# Mutating a minibinder against RecX

The target is regulatory protein RecX from Actinomycetaceae.

Target sequence: MAHYSDTDTGDGRSRAASYARRGARSQRGVRKGRDLESLSEEEQLHRARDIVYRQLGMMDRSRYQLSQALHTRQVPEVVAERVLHEFEVAGYIDDAKFARVLTAVRRRDKNASRRAIAAELRRKGVAADLVEETLAEISPDAELDSAVQLAVKKLRSASGKPETLAQRTYAMLARRGFTAEQCAQALRQARALLLDEGTAEETGDDGYGYAAEGTVAE

Starting binder sequence: SEEEFRRLPREVRRQIKKELEQMSLQEVLAGLLSEEQLRALAEVYAMIESGESKEEIERKIEEALRKFPDNPVLQNVLRELRERVRQ

Predicted structure:
Amino acid sequence: MAHYSDTDTGDGRSRAASYARRGARSQRGVRKGRDLESLSEEEQLHRARDIVYRQLGMMDRSRYQLSQALHTRQVPEVVAERVLHEFEVAGYIDDAKFARVLTAVRRRDKNASRRAIAAELRRKGVAADLVEETLAEISPDAELDSAVQLAVKKLRSASGKPETLAQRTYAMLARRGFTAEQCAQALRQARALLLDEGTAEETGDDGYGYAAEGTVAE
Amino acid sequence: SEEEFRRLPREVRRQIKKELEQMSLQEVLAGLLSEEQLRALAEVYAMIESGESKEEIERKIEEALRKFPDNPVLQNVLRELRERVRQ
Repeated sequence: MAHYSDTDTGDGRSRAASYARRGARSQRGVRKGRDLESLSEEEQLHRARDIVYRQLGMMDRSRYQLSQALHTRQVPEVVAERVLHEFEVAGYIDDAKFARVLTAVRRRDKNASRRAIAAELRRKGVAADLVEETLAEISPDAELDSAVQLAVKKLRSASGKPETLAQRTYAMLARRGFTAEQCAQALRQARALLLDEGTAEETGDDGYGYAAEGTVAE
Repeated sequence: SEEEFRRLPREVRRQIKKELEQMSLQEVLAGLLSEEQLRALAEVYAMIESGESKEEIERKIEEALRKFPDNPVLQNVLRELRERVRQ
């Protein structure tokens, strides 16, 4: 941790005890990033490699995220690109794998739509063609199933006026990035599923009868 | 039938599929929108089908968005239509 960005980059601005010292020590903490540019190219490369190594040790990163980490620590562009290339050739940076893993996690944990995942991948700097390739592996049926699962969960656990429940469910799906057609189909399928199971006393902990008798009174 | 559908010209087949998709969506929307909101949406669809200009269709969509700000279903559908018209 102490040397992953710059061995001299303390927070120059210490806590409350620093008020008496701030005038005397503020010059120590100022402009640590410029010291990196004054180093030899070999020293810059060493520091940049340490930054990338530490970043990857904490979690998976896209090439762009690593580039931003280097830029924030004021690593010169030429040095940054060399180090990123080294790590790409060595197999430590793989945006295709990053995109596939992120997509799998978001779909498993959040039933995320293709649109929501695409937006996240783009924010993390994954190239557009790679985003499209990764998301093309999600079948339309699998995406619709994600929307259906979210709709079922909302319909079962929602309280409030029954006449707005369908609207609120649709709106939730829309906010999650599903298309209007997907929202409509998912709402329809989720309601049908609850009717089939609702006669089997799947009322949930709230004690509402809407799922049990097919009424939409919630 | 599926066989008769496949014999139709490609442009006709694409239009028929589009209309079926819109009809299915409209059936769900009939349960989620008021009569006034459905009329506003139907007017936008009619303008699209009659070949009105993009500018006129967008203006009508914007008017509907302002008139019904509190219905999130209508807002979502109108915004998606606006994006498709702009393309």

All structures and binding effects here come from computation rather than measurement.

1. For Glu80→Asp, the predicted binding outlook is positive. Binder Glu80, in helix 6, rests against target Ala180 and hydrogen-bonds to its backbone. The shorter aspartate keeps that bond, touches Thr179 and forms a salt bridge with Arg115, while binder Asn76 gains hydrogen bonds to the backbone of target Phe178 and Ala180. Losing one methylene probably positions the charge better. This mutant becomes the parent sequence.

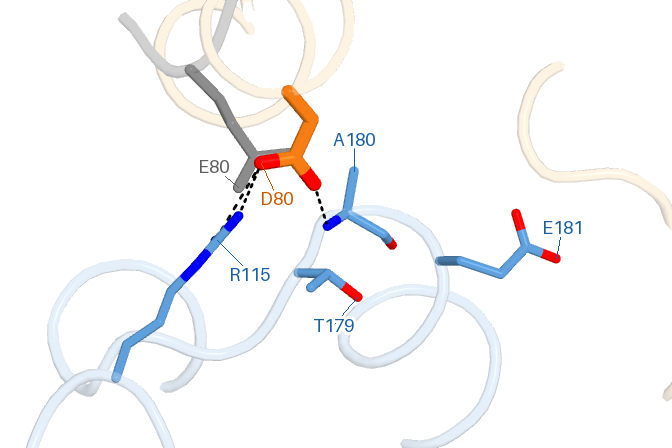
Glu80→Asp near target Arg115, Thr179 and Ala180, with the old side chain gray, the new one orange and target residues blue. Dashes in these pictures mark polar contacts in a single prediction; a bond that most other predictions lack is treated as absent in the text.

2. What Glu2→Phe produces in the model is essentially unaltered binding. The glutamate, in binder helix 1, has no stable contact, whereas the ring lies against target Leu195 and Gly198. This peripheral packing apparently adds little, and Glu2 stays.

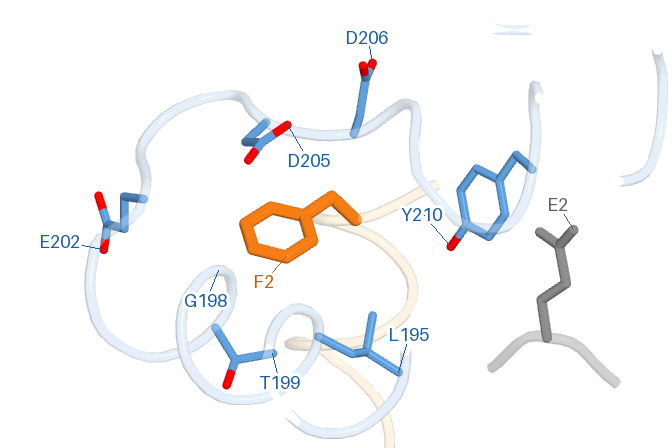
Glu2→Phe near target Leu195 and Gly198, with the old binder overlaid on the new pose.

3. Introduce Gln22→Lys + Leu32→Lys and the prediction is a steep decline in binding. Binder Gln22 only grazes target Arg188, but Leu32, in helix 3, nestles among Ala166, Gln167, Tyr170 and Leu187. The mutant cannot be placed reliably and is discarded. A charge in that largely nonpolar site is the likelier cause, although the two mutations are not separated.

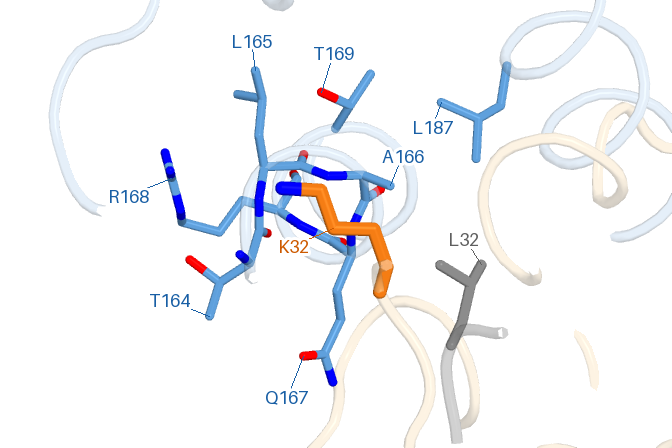
Leu32→Lys overlaid on the earlier pose, near target Ala166, Gln167 and Leu187.

4. For Leu25→Phe + Asn76→His, the computed outlook is favorable. In binder helix 3, Leu25 touches only target Ala180, while the larger phenylalanine also covers Glu181 and Ala184. In helix 6, histidine preserves the asparagine's hydrogen bonds to target Tyr170 and the Phe178 backbone, gives up the one to Ala180, and adds packing against Thr179. Binder Leu29, Pro72 and Asp80 each lose a contact. Either ring could account for the gain, and both enter the parent sequence.

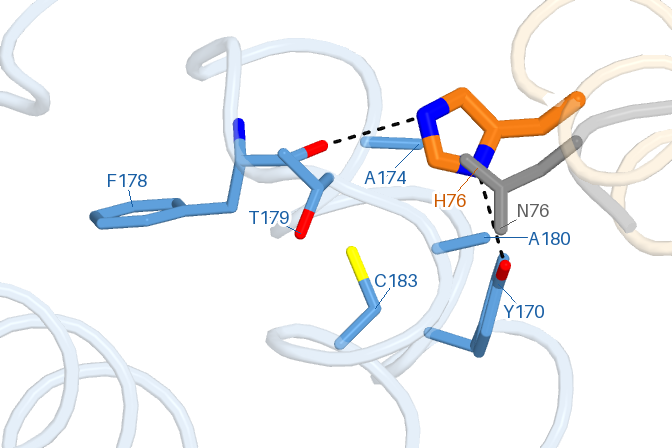
Asn76→His among target Tyr170, Ala174, Phe178, Thr179 and Ala180.

5. What Leu20→Tyr + His76→Leu produces is much weaker predicted binding. Binder Leu20, in helix 2, has no persistent contact at this stage, while His76 hydrogen-bonds to target Tyr170 and the Phe178 backbone. A leucine side chain can make neither bond, which may explain why no credible complex emerges, though the bulky tyrosine could also contribute. Both mutations are dropped.

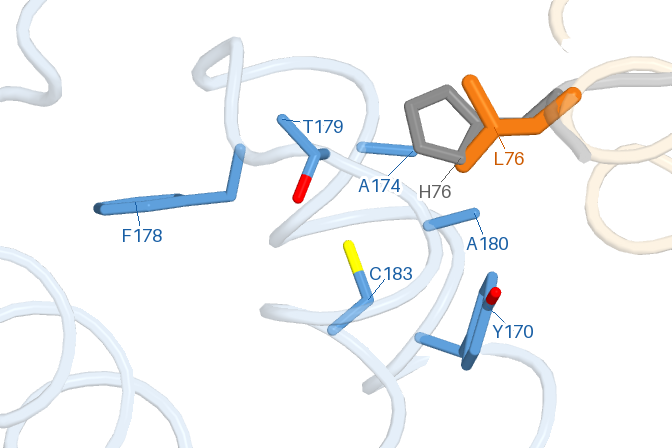
His76→Leu beside target Tyr170, Ala174 and Phe178.

6. Introduce Arg6→Asp + Phe25→Leu and what you get is a decline in modelled binding. Binder position 6 has no stable contact with either side chain. At position 25, leucine still reaches target Glu181 and Ala184 but loses Ala180. This suggests that the ring's broader coverage matters, although the charge reversal at position 6 may share responsibility. The parent sequence is retained.

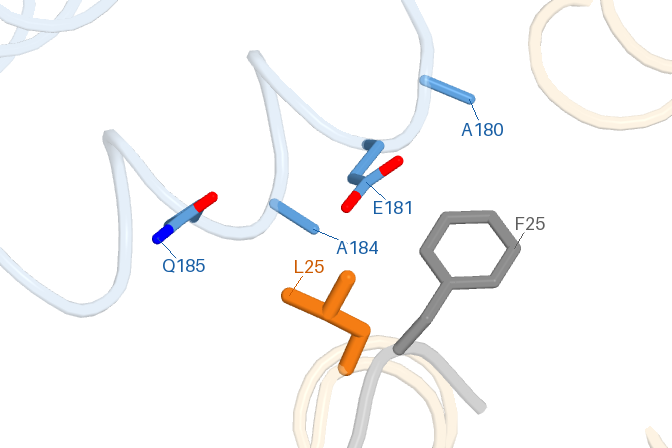
Phe25→Leu against target Ala180, Glu181 and Ala184.

7. For Pro72→Ala, the predicted outlook is neutral. The proline, in binder helix 6, no longer has a regular partner, and alanine merely brushes target Ala171. Binder Asp80 regains its contact with target Thr179, but these small adjustments bring no clear advantage, so the parent sequence stands.

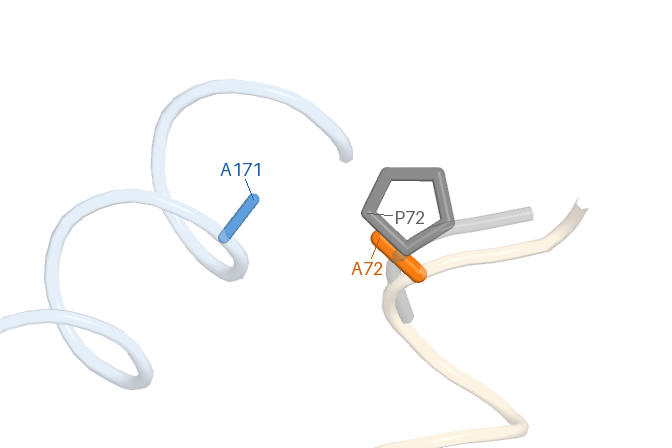
Pro72→Ala next to target Ala171.

8. What Val73→His produces, according to the model, is far weaker binding. Binder Val73, in helix 6, sits against target Gln167 and Tyr170, both of which also touch binder Leu32. With histidine there, no dependable binding pose is found. This single mutation suggests that the space suits a compact nonpolar group and accommodates a larger, polar ring poorly. Valine stays.

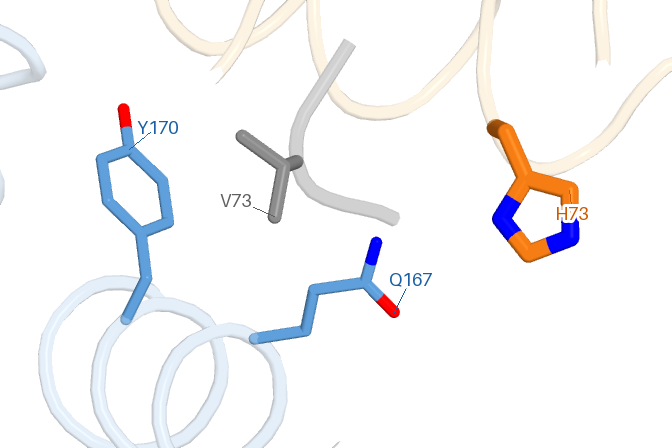
Val73→His overlaid on the earlier pose, beside target Gln167 and Tyr170.

9. Introduce Arg7→Lys + Leu32→Ala and the computed result is a sharp drop in binding. Binder Arg7, in helix 1, has no lasting contact, and lysine conserves its charge. Alanine at position 32, however, is probably too short to fill leucine's place among target Ala166, Gln167, Tyr170 and Leu187, making it the main suspect. The mutant has no reliable pose and is set aside.

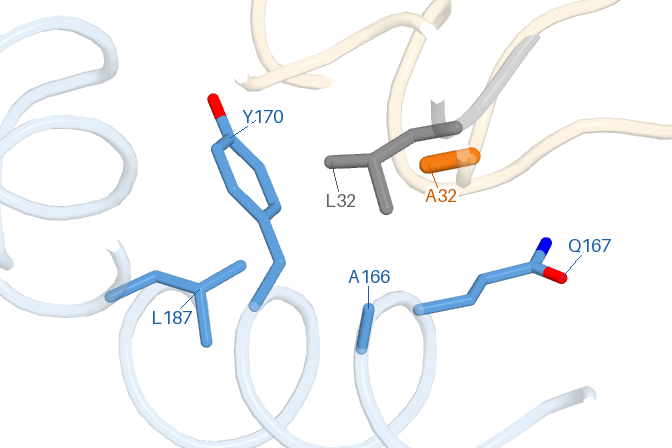
Leu32→Ala among target Ala166, Gln167, Tyr170 and Leu187.

10. For Glu2→Tyr + Arg6→His, the modelled outlook is roughly neutral. Neither of these helix 1 positions holds on to the target before or after mutation, which may explain the tolerance. The binder shifts and its Asp80 touches target Thr179, but the parent sequence is unchanged.

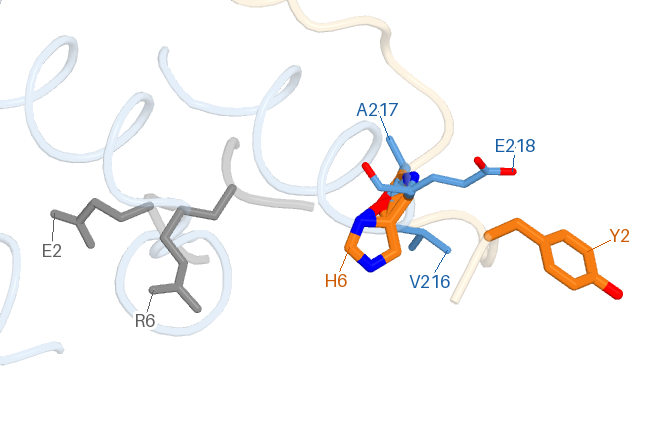
Glu2→Tyr + Arg6→His near target Val216, Ala217 and Glu218, with the old binder overlaid on the new pose.

11. What Arg6→Ala + Arg14→Glu produces is little change in expected binding. These binder positions, in helices 1 and 2, lack stable contacts in both sequences, so their positive charges appear dispensable here. The pose moves, bringing binder Pro72 against target Ala171 and letting Asp80 hydrogen-bond to the Ala180 backbone. Neither mutation is kept.

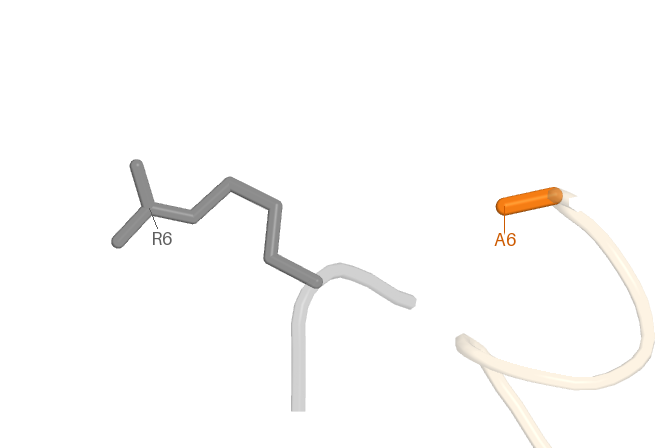
Arg6→Ala, with the old binder overlaid on the new pose and no target residue close enough to draw.

12. Introduce Arg13→Leu and the model shows no appreciable shift in binding. In this parent sequence, the helix 2 arginine does not engage the target consistently, and neither does leucine. There seems to be nothing at the interface for the exchange to disturb, and Arg13 remains.

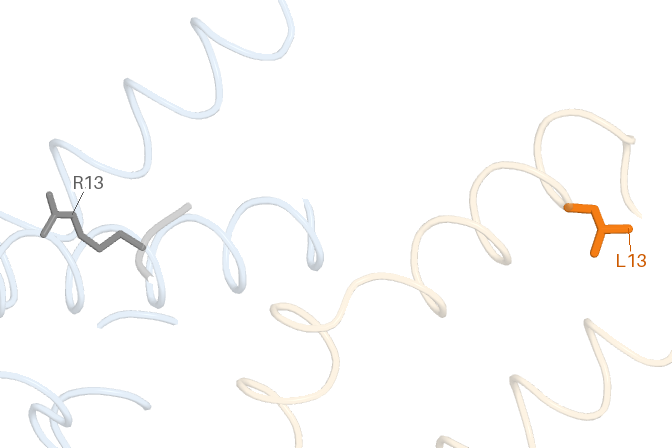
Arg13→Leu, with the old binder overlaid on the new pose and no target residue within drawing range.

13. For Lys17→Arg, the computed outlook is about neutral. The lysine, in binder helix 2, has no steady partner, whereas the longer arginine touches target Ala192 and forms a salt bridge with Asp196. Binder Asp80 also hydrogen-bonds to the target's Ala180 backbone. An exposed ion pair competes with water, which may limit its value. The mutation is not adopted.

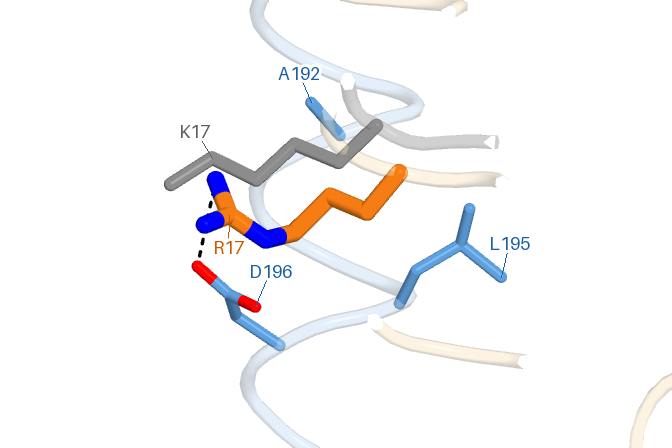
Lys17→Arg near target Ala192, Leu195 and Asp196.

14. What Gln15→Arg + Pro72→Ala produces is tighter predicted binding. Binder position 15, in helix 2, has no stable contact before or after, and Ala72 again just skims target Ala171. Elsewhere, binder Arg13 now lies against target Leu195 and Thr199, and Leu20 makes a backbone hydrogen bond to Arg188. Because Pro72→Ala alone is neutral in mutant 7, the gain points to Arg15 or to the combination. Their own contacts do not explain it, but they may help seat helix 2 indirectly. Both join the parent sequence.

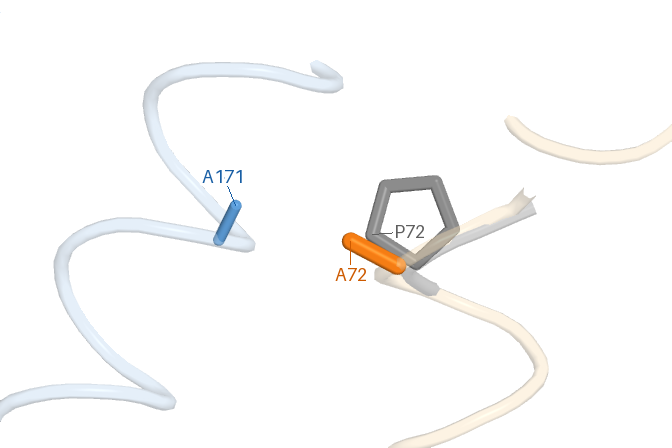
Pro72→Ala alongside target Ala171.

15. Introduce Leu20→Phe + Leu29→Ala and what you get is a large decline in predicted binding. Binder Leu20 now rests on target Arg191 and Ala192 and bonds through its backbone to Arg188, whereas phenylalanine keeps only Arg191. In helix 3, Ala29 loses leucine's faint contact with target Tyr170. As the pose shifts, binder Arg6 and Glu21 find new partners, but Arg13 and Ile16 let go of target Leu195, and Arg13 also leaves Thr199. The ring may displace helix 2, or the alanine may loosen the binder's own packing. Both leucines stay.

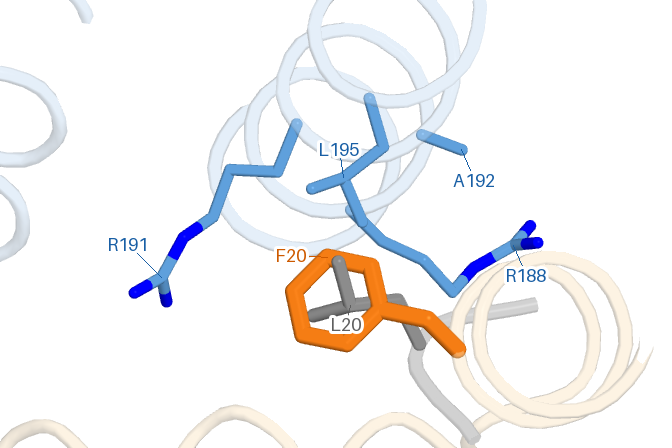
Leu20→Phe near target Arg188, Arg191, Ala192 and Leu195.

16. For Arg13→Tyr + Leu32→Ser, the predicted outlook is strongly negative. In the current parent sequence, Arg13 runs along target Leu195, hydrogen-bonds to Thr199 and the Gly198 backbone, and pairs with Glu202. Tyrosine cannot supply that salt bridge, and a small, polar serine is unlikely to replace Leu32 against target Tyr170 and Leu187. Either loss could explain the absence of a trustworthy pose, and the mutant is rejected.

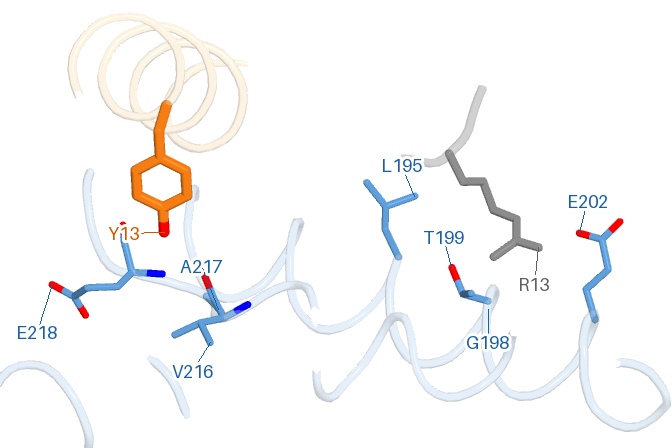
Arg13→Tyr overlaid on the earlier pose, near target Leu195, Gly198, Thr199 and Glu202.

17. What Leu8→Ile produces in the model is practically unaltered binding. Leu8, in a binder loop, only glances off target Glu202, and isoleucine has no regular contact. The pose shifts, but so marginal a contact seems to cost little. Leu8 is retained.

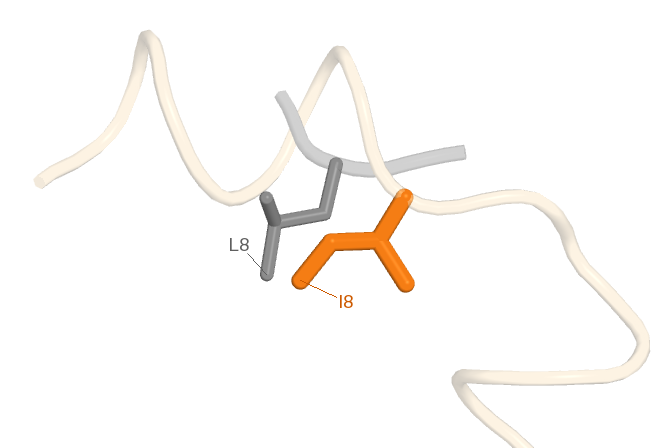
Leu8→Ile, with no target residue near enough to draw.

The best design is mutant 14, which carries Gln15→Arg + Leu25→Phe + Pro72→Ala + Asn76→His + Glu80→Asp. It has a confidently modelled interface and is predicted to bind far better than the starting binder.

Final binder sequence: SEEEFRRLPREVRRRIKKELEQMSFQEVLAGLLSEEQLRALAEVYAMIESGESKEEIERKIEEALRKFPDNAVLQHVLRDLRERVRQ

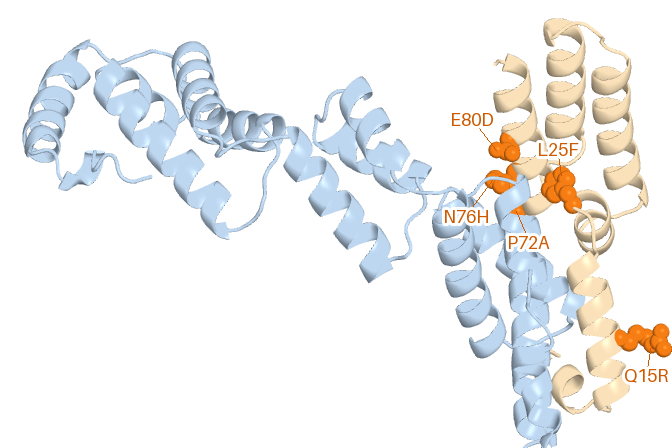
The final complex, with the target pale blue, the binder pale orange and side chains that differ from the start shown as orange spheres.

The predictions favor a binder that covers the target around Gln167, Tyr170 and Leu187 with well-fitted nonpolar groups: leucine at binder position 32 and compact valine at 73. Phenylalanine at 25 and valine at 28 extend this packing across target Ala180, Ala184 and Arg188. Beside it, they favor a hydrogen-bonding side chain such as histidine at 76, facing target Tyr170 and the Phe178 backbone, and a short acid at 80, facing Arg115.

Along helix 2, the modelled interface uses binder Ile16 and Leu20 against target Leu195, Arg191 and Ala192, while binder Arg10, Arg13 and Lys17 pair with target Asp206, Glu202 and Asp196. Arg15 with Ala72 is also favored, despite little direct contact.

The clearest mutation to avoid is histidine at 73. Charged or small residues at 32, aromatic rings at 20 and leucine at 76 also look unfavorable, although each is tested only alongside another mutation. Extra peripheral contacts, such as those of Phe2 or Arg17, offer little predicted gain by themselves.